Student: One arginine on this target sits against a row of aspartates from a 70-residue minibinder. The target is a phospholipase C/D domain-containing protein from Lactobacillaceae.

Target sequence: MQLTRKVAEKMGSRMMHYAIAQQLAPESTAFSIGSLAPDVSGHNFDFKSQTHYMTLNDDGKTRSIHPEMFAEEYQQQLLLNMFVRGYYAHLLEDKVWLDTVFNPVIRPQLGTQREQKLAAYYADFHTLNLMIAERYALQPLPVPDFKHDFAGAQGVREIGEGDVPQVVRDLREDFEPVPKRQLVMLSLDQIEQYINTCVQVVQDHLSALK

Starting binder: MENERLEEIKEKIREAYEENGGDVESPEVIDELLDFVDEDDPNENGIGDHFVDLQDFEMFLDQVLDELEQ

In silico complex, binder last:
């Protein structure tokens, strides 16, 4: 029952991406917005597939996110454009989540109770939002001045000018209070470990750019 | 091949939509759709190999339903 179209639109790991972005580049609003942009609300499956570079793996059977395709396409912009660097970080972080949390830990637990367990999994993200914000001392982004912050410079072609203010609004919603609830599928320790791993993985990949 | 399986899943969603008078969000219908998605999943993981996670499936379902409701 909790796995509806409306619930899917509200589910978000945005707070984790934001926590990572604030550790990597706290001085760059563009990096934080770029790190959130791939998950901007108001779009469909084809948009998410395109912005996340979702396609078949080399095995021809499984599907995943391919950050290397983004890095190849945007290699010159990745050198100096903080929005594009944040975007790349997001894709790397999603890949880390799939490889270290979702596929090895969550997916095997689903079984015949998959609807109930996935509902709890997504409810856990809502519960975790304020826990993460408190743990990492996060605050909502200021409303950007689009004339000065992003005038004439769109780093990624799939992200439109109207998507940038939507990303900021999406993040602000994640700071809204939620009823207290016990975590079921996820733990704060797992989230902290994931965030620490991502900071290192992203830092390594960004440092390897030439 | 990727497009082929997604098209099969889309057709299954369309059939469920027609059979249920446009209401495919009940737990029973969602569970049947996920069972179909799982048929090609060698890991028996409950959301199939062609979806990265459940949000990916739910967004696909929403897109198909939007197309049908046009």
């Amino acid at each position: 029952m909790q796995l509806t179209r409306k619930v899917a639109e509200k589910m978000g790991s945005r707070m984790m991406h934001y926590a990572i972005a604030q550790q990597l580049a706290p001085e760059s609003t563009a990096f934080s917005i770029g790190s959130l942009a791939p998950d901007v609300s108001g779009h469909n499956f084809d948009f998410k597939s395109q912005t996340h570079y979702m396609t078949l793996n080399d095995d021809g059977k499984t599907r995943s996110i391919h950050p290397e395709m983004f890095a190849e396409e945007y290699q010159q912009q990745l050198l100096l454009n903080m929005f594009v660097r944040g975007y790349y970080a997001h894709l790397l972080e999603d890949k880390v989540w799939l490889d270290t949390v979702f596929n090895p830990v969550i997916r095997p637990q689903l079984g015949t109770q998959r609807e109930q367990k996935l509902a709890a999994y997504y409810a856990d993200f809502h519960t975790l939002n304020l826990m993460i914000a408190e743990r990492y001392a996060l605050q909502p982004l200021p409303v950007p001045d689009f004339k000065h912050d992003f005038a004439g410079a769109q780093g990624v072609r799939e992200i439109g000018e109207g998507d940038v203010p939507q990303v900021v609004r999406d993040l602000r919603e994640d700071f809204e209070p939620v009823p207290k609830r016990q975590l079921v599928m996820l733990s704060l320790d797992q989230i902290e470990q994931y965030i620490n791993t991502c900071v290192q993985v992203v830092q390594d990949h960004l440092s390897a750019l030439k | 091949m990727e497009n082929e399986r997604l098209e099969e899943i889309k057709e299954k969603i369309r059939e469920a939509y027609e059979e249920n008078g446009g209401d495919v969000e009940s737990p029973e219908v969602i569970d049947e759709l996920l069972d179909f998605v799982d048929e090609d999943d060698p890991n028996e993981n409950g959301i199939g190999d062609h979806f990265v996670d459940l949000q990916d499936f739910e967004m696909f379902l929403d897109q198909v339903l939007d197309e049908l409701e046009q």

Tutor: That is the target's Arg114. Every structure and change in binding here is predicted, not measured. Each mutant is compared with the parent sequence, meaning the best so far. Mutated residues belong to the binder, and the partners they touch belong to the target.

Student: Take E2D, N45K, D49S and D56I. Glu2 grazes Leu56, Asn45 meets Arg107, Asp49 meets Thr62 and Arg63, and Asp56 touches Phe45 and salt-bridges Arg63. Would the grip tighten or loosen?

Tutor: It is predicted to loosen greatly, with no reliable binding pose. Removing the charge that pairs with Arg63 may contribute.

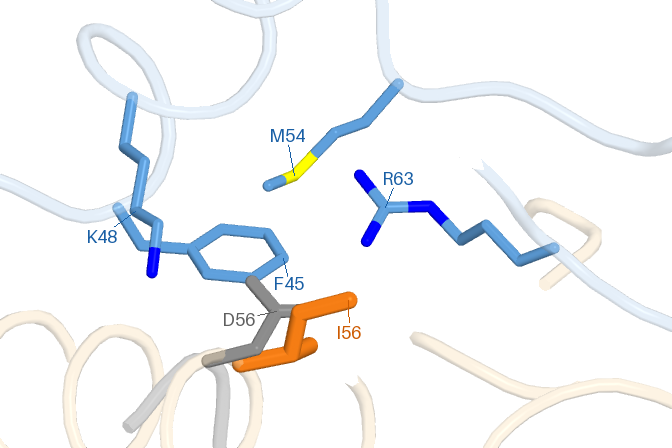
D56I on the parent's pose near target Phe45 and Arg63, with the old side chain gray, the new one orange and target residues blue. Throughout, dashed lines are the polar contacts of just the one model drawn; some don't hold up in repeat predictions, and the text doesn't count them.

Student: Do P27R, D31Q, L34M and Q55W hurt binding? Pro27 grazes Glu115, Asp31 and Leu34 engage Arg114, and Gln55 hydrogen-bonds to Lys48 and Tyr122.

Tutor: Yes, predicted binding suffers badly, and the placement is uncertain. Tryptophan probably cannot reproduce glutamine's bond to Lys48.

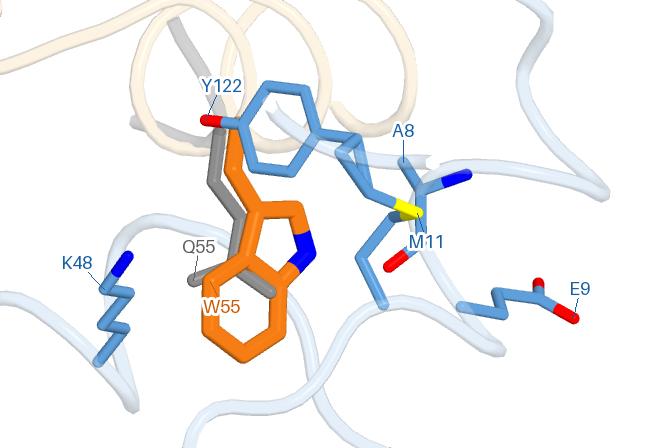
Q55W on the parent's pose near target Lys48 and Tyr122.

Student: I only have budget for improvements. Does E2S, I47F, D49I plus Q63L qualify? Besides the Glu2 and Asp49 contacts, it affects Ile47, against Phe102, Leu110 and Leu118, and Gln63, hydrogen-bonded to Asn44, Phe45 and Asp46.

Tutor: It doesn't; predicted binding goes down. No dependable pose emerges, perhaps because leucine cannot make Gln63's hydrogen bonds.

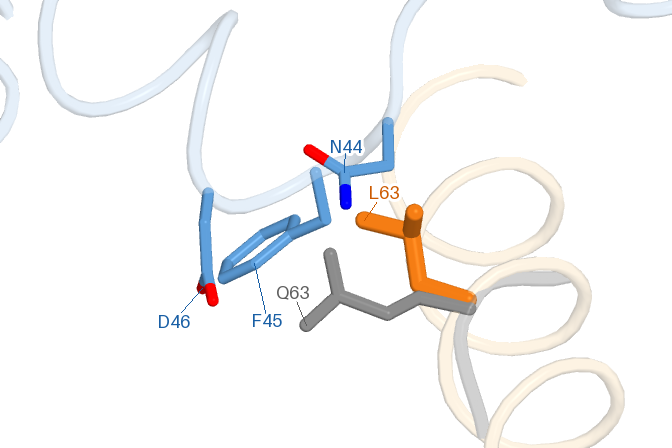
Q63L on the parent's pose near target Asn44, Phe45 and Asp46.

Student: Summarise the consequence of D31T, D35Q, Q63N and D66Y. Asp31 and Asp35 pair with Arg114, Gln63 holds the Asn44 to Asp46 stretch, and Asp66 pairs with Arg5.

Tutor: Greatly reduced predicted binding, without a clear pose. Several salt bridges become impossible at once, and asparagine may be too short to replace Gln63.

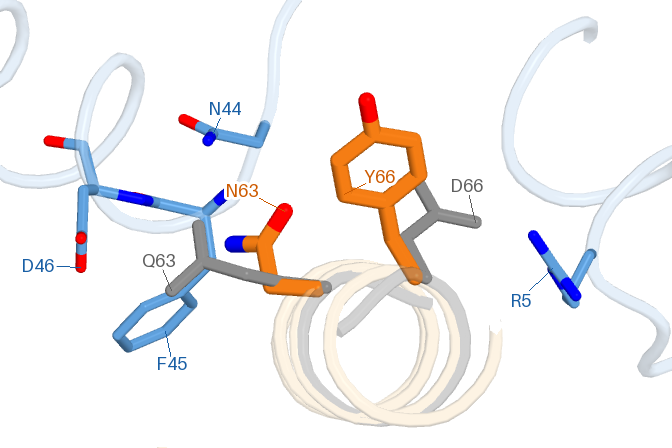
Q63N and D66Y on the parent's pose near target Asn44, Asp46 and Arg5.

Student: Is binding better after L54F, F60Y and E69D? Leu54 nestles among Leu3, Leu118 and Tyr122, Phe60 touches Phe45, and Glu69 pairs with Arg5.

Tutor: No, it is predicted to be far worse. These are fairly conservative mutations, and without a trustworthy pose the contacts don't explain it.

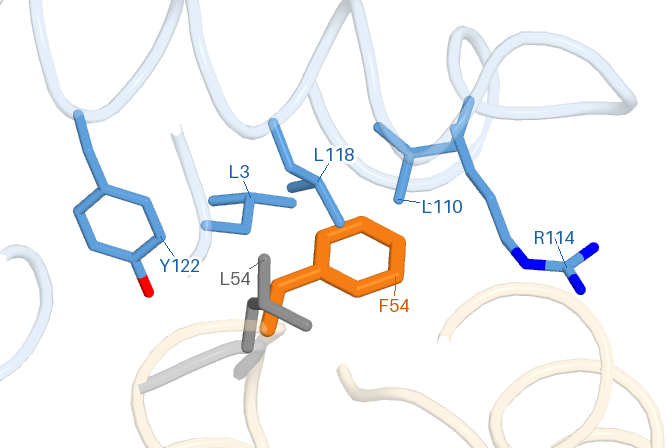
L54F on the parent's pose near target Leu3, Leu118 and Tyr122.

Student: Could L6G, P27Y, H50D and D62E cost some grip? Leu6 grazes Phe45, Pro27 grazes Glu115, His50 brushes Lys61 and Arg63, and Asp62 salt-bridges Arg5.

Tutor: Yes, the modelled grip loosens sharply, leaving the pose unresolved. Glycine may destabilise the binder's first helix, and glutamate's extra length may suit Arg5 poorly at position 62.

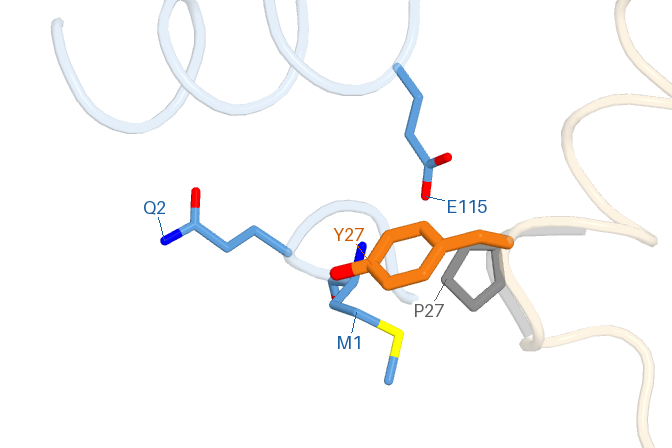
P27Y on the parent's pose near target Met1, Gln2 and Glu115.

Student: Would D31N, H50V, L54I and E58F tighten or loosen it? Asp31 pairs with Arg114, His50 brushes Arg63, Leu54 sits among Leu3, Leu118 and Tyr122, and Glu58 touches Leu3 and Ala8.

Tutor: Tighten it greatly, in the prediction, so this becomes the parent sequence. Phe58 covers Leu3, Thr4, Arg5 and Ala8, Val50 rests on Arg63, and Ile54 keeps leucine's partners. Asn31 retains a backbone bond to Arg114 and adds a hydrogen bond to Glu115. Extra nonpolar contact may outweigh the salt bridges lost at binder positions 31, 38 and 66, though no single mutation can take the credit.

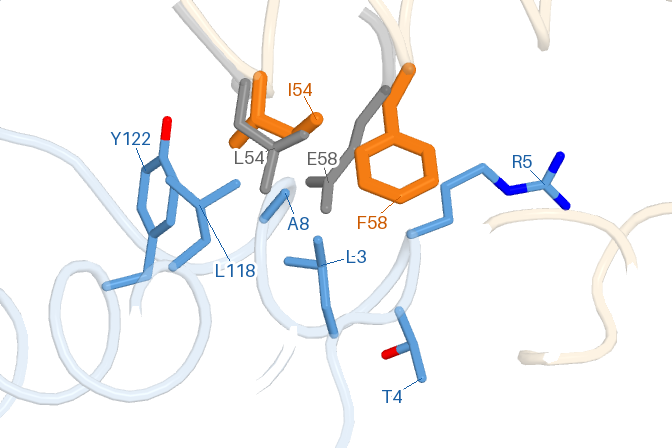
E58F and L54I near target Leu3, Arg5, Ala8 and Tyr122.

Student: Do G46K, V50Y and I54L hurt? Gly46's backbone bonds to Arg114, Val50 touches Arg63, and Ile54 meets Leu3, Leu118 and Tyr122.

Tutor: Yes, they hurt predicted binding severely. All three new residues make backbone hydrogen bonds, but Lys46 lies close to Arg114, and the binder's Phe51 loses its bond to Arg107. Repulsion between positive charges is a plausible cause.

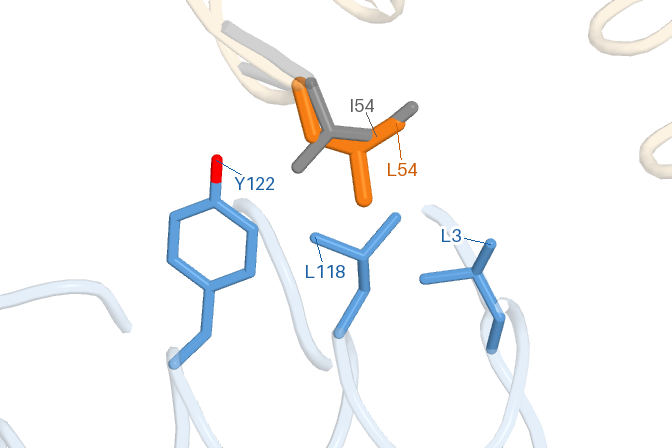
I54L near target Leu3, Leu118 and Tyr122.

Student: Does N3W, D35W plus M59W qualify for my budget? Asn3 skims Leu56 and Arg63, Asp35 pairs with Arg114, and Met59 lies against Asn44, Phe45 and Lys48.

Tutor: It doesn't; computed binding falls steeply, with no convincing pose. Position 35 loses its charge, and tryptophan may crowd the space that flexible Met59 fills.

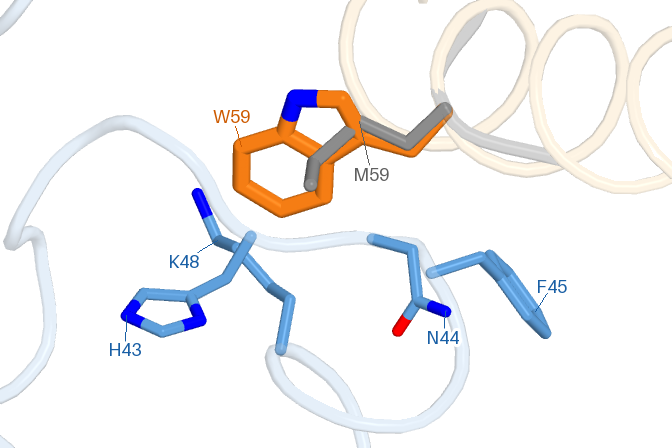
M59W on the parent's pose near target Asn44, Phe45 and Lys48.

Student: Summarise E25R, V50M and D62A. Glu25 and Asp62 both salt-bridge Arg5, while Val50 touches Arg63.

Tutor: Much reduced binding is expected, and the new contacts are uncertain. Target Arg5 loses acidic partners and may be repelled by the incoming arginine.

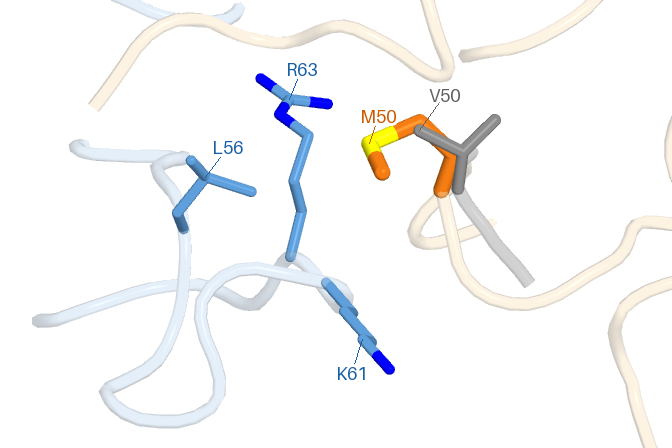
V50M near target Leu56, Lys61 and Arg63.

Student: Is binding better after D35E, N45Y, G46W and I54L? Asp35 and Gly46 hold Arg114, Asn45 touches Arg107, and Ile54 meets Leu3, Leu118 and Tyr122.

Tutor: No, the prediction is far worse. Trp46 reaches Phe102, Arg107, Leu110 and Leu118, Tyr45 meets Gly111, and Leu54 keeps the same partners. However, Glu35 hardly reaches Arg114, and the binder's Leu34 loses it. Disturbing that arrangement probably costs more than the new packing supplies, even though the binder's Asp38 regains its salt bridge.

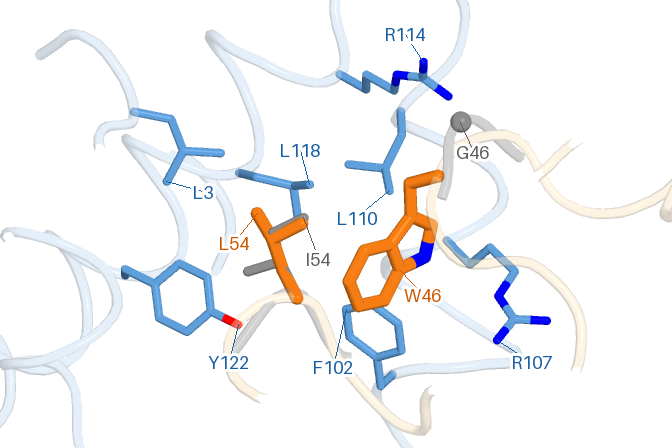
I54L and G46W near target Phe102, Arg107, Arg114 and Leu118.

Student: Could N45E, I47S and F51Q cost grip? All three original residues contact Arg107, and Ile47 also touches Phe102 and Leu110.

Tutor: Yes, the predicted grip loosens greatly, and no firm pose remains. Small, polar serine probably suits that greasy patch poorly.

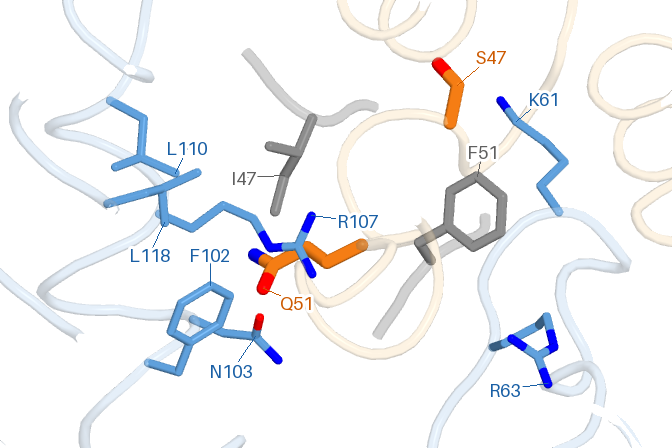
F51Q and I47S on the parent's pose near target Phe102, Arg107 and Leu110.

Student: Would N31R, D35E, I47L and Q63Y tighten or loosen it? Asn31 bonds to Arg114 and Glu115, Asp35 pairs with Arg114, Ile47 covers the Phe102 patch, and Gln63 holds Asn44 through Asp46.

Tutor: Loosen it markedly, as modelled, with no settled pose. Arg31 may repel Arg114, and tyrosine is unlikely to reproduce Gln63's hydrogen bonds.

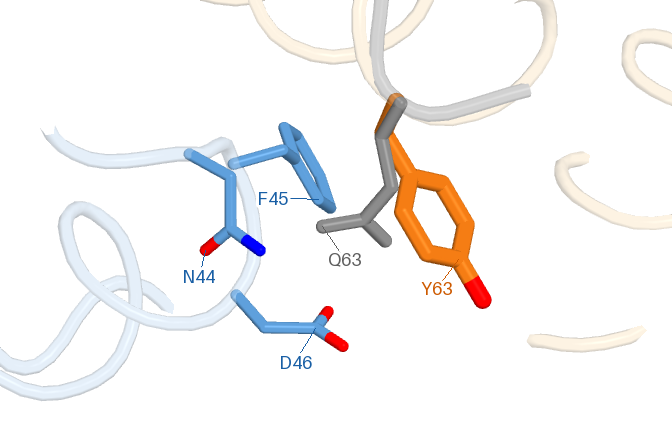
Q63Y on the parent's pose near target Asn44, Phe45 and Asp46.

Student: Do G46W, I47R, F51W and F58V hurt? The Gly46 and Phe51 backbones bond to Arg114 and Arg107 respectively, Ile47 touches Phe102, Arg107 and Leu110, and Phe58 covers Leu3, Thr4, Arg5 and Ala8.

Tutor: Yes, predicted binding is far weaker and the pose unreliable. Added bulk in this binder loop, plus a positive charge beside Arg107, could explain it.

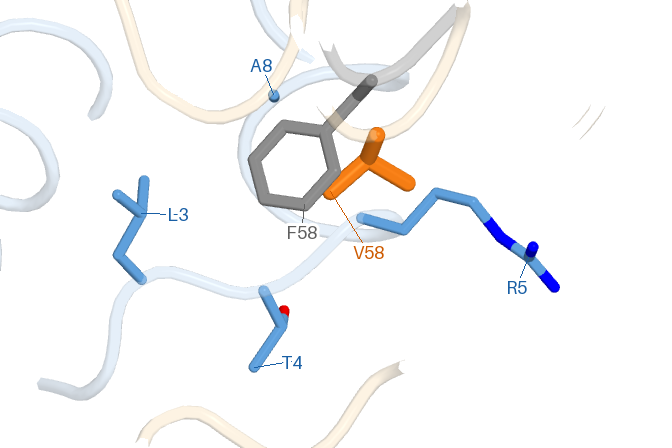
F58V on the parent's pose near target Leu3, Arg5 and Ala8.

Student: Does E25D, I47L, V52D plus Q55E make my budget? Glu25 pairs with Arg5, Ile47 covers the Phe102 patch, Val52 touches Met54, Arg63, Ser64 and Leu98, and Gln55 bonds to Lys48.

Tutor: It doesn't; expected binding drops sharply, without a credible pose. Placing aspartate's charge against nonpolar Met54 and Leu98 is a likely penalty.

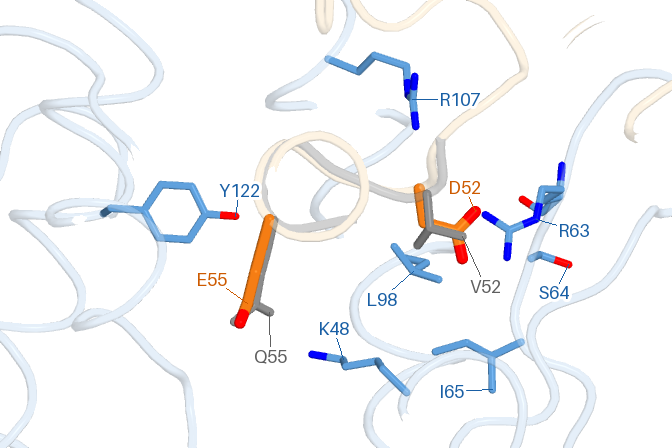
V52D and Q55E on the parent's pose near target Lys48, Ser64 and Leu98.

Student: Summarise E25D, D38A and I54Y. Glu25 pairs with Arg5, Asp38 has no lasting contact, and Ile54 meets Leu3, Leu118 and Tyr122.

Tutor: Enhanced predicted binding, making this the parent sequence. Tyr54 spreads across Phe102, Leu110, Arg114, Leu118 and Tyr122, and the binder's Gln55 gains a bond to the backbone of target Met11. Asp25 only grazes Gln2, Ala38 has no steady partner, and the binder loop loses some contacts with Phe102 and Arg107. Tyrosine's broader packing may compensate, but its effect isn't isolated.

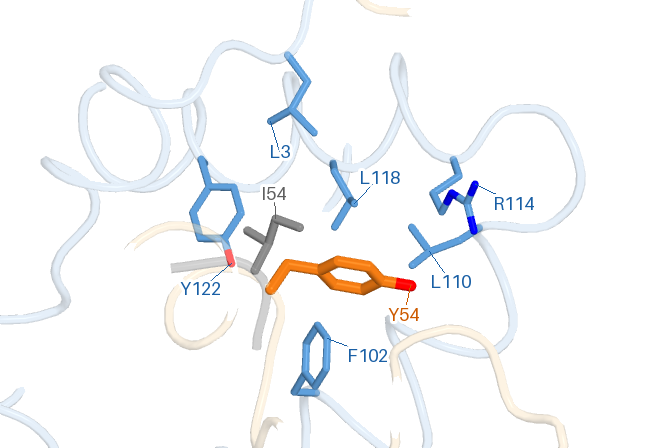
I54Y near target Phe102, Leu110, Leu118 and Tyr122.

Student: Is binding better after P27A, L61F, D62A and L65V? Pro27 rests on Glu115, Leu61 has no lasting contact, Asp62 salt-bridges Arg5, and Leu65 grazes it.

Tutor: No, it is computed to be far worse, with the placement in doubt. Losing Asp62's charge is again a suspect.

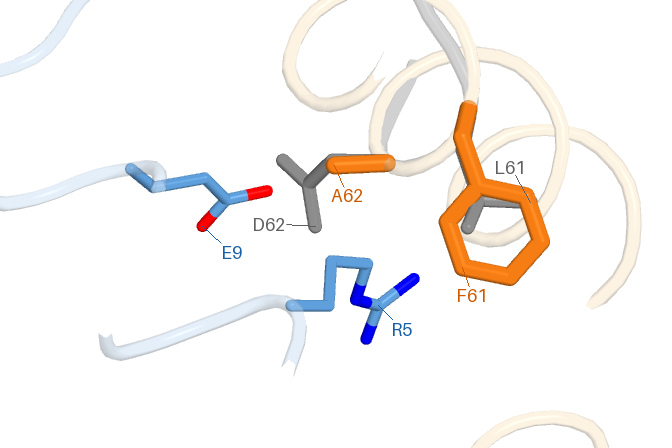
D62A and L61F on the parent's pose near target Arg5 and Glu9.

Student: Could M1Q, N31G, D49E and F58A cost grip? Met1 touches Thr55, Asn31 bonds to Arg114, Asp49 meets Thr62 and Arg63, and Phe58 now only brushes Ala8.

Tutor: No, the predicted grip tightens, and these mutations are kept. Gly31 preserves the backbone bond to Arg114, Glu49 keeps only Thr62, and Gln1 and Ala58 touch little. The binder's Gly46, Ile47 and Gly48 regain Arg114, Phe102 and Arg107 respectively, while some packing elsewhere goes, including Tyr54 on Phe102. A better-seated loop may be the reason, and Phe58 seems to have had little left to lose.

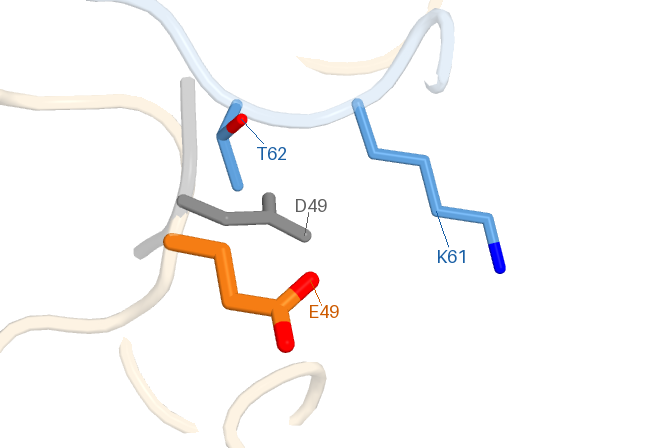
D49E near target Lys61 and Thr62.

Student: Which design is best overall?

Tutor: That last mutant: QENERLEEIKEKIREAYEENGGDVDSPEVIGELLDFVAEDDPNENGIGEVFVDYQDFAMFLDQVLDELEQ

It differs from the start by M1Q, E25D, D31G, D38A, D49E, H50V, L54Y and E58A. It is predicted to bind far better, with a confidently modelled interface.

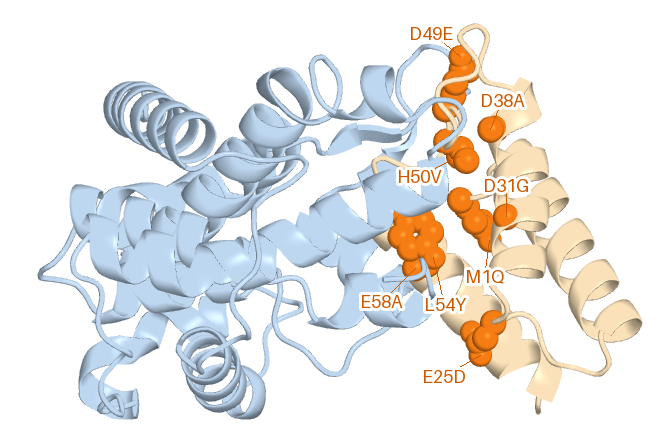
The final complex, with the target pale blue, the binder pale orange and side chains that differ from the start as orange spheres.

Student: So what does this target want from a binder?

Tutor: Because the mutations come in groups, each position's role is an inference. The predictions favor acids facing the target's arginines: Asp35 at Arg114, Asp56 at Arg63, and Asp62 at Arg5, joined there by Asp25 in the final model. They favor nonpolar Ile47 on Phe102, Val52 on Met54 and Leu98, and Met59 and Phe60 on Phe45. Glutamines suit binder positions 55 and 63, bonding to Lys48 and to the Asn44 to Asp46 stretch.

Binder position 54 wants a side chain that packs against Leu118 and Tyr122. The final tyrosine does so, while also touching Leu3, Val7 and Ala8 and bonding to Thr4's backbone. Positions 31 and 58 can be small, and the binder's Gly46 and Gly48 hold Arg114 and Arg107 through their backbones.

The predictions disfavor positive charges beside those arginines, polar replacements at 47 or 52, bulk at 46, and replacing Asp35, Asp62 or Gln63.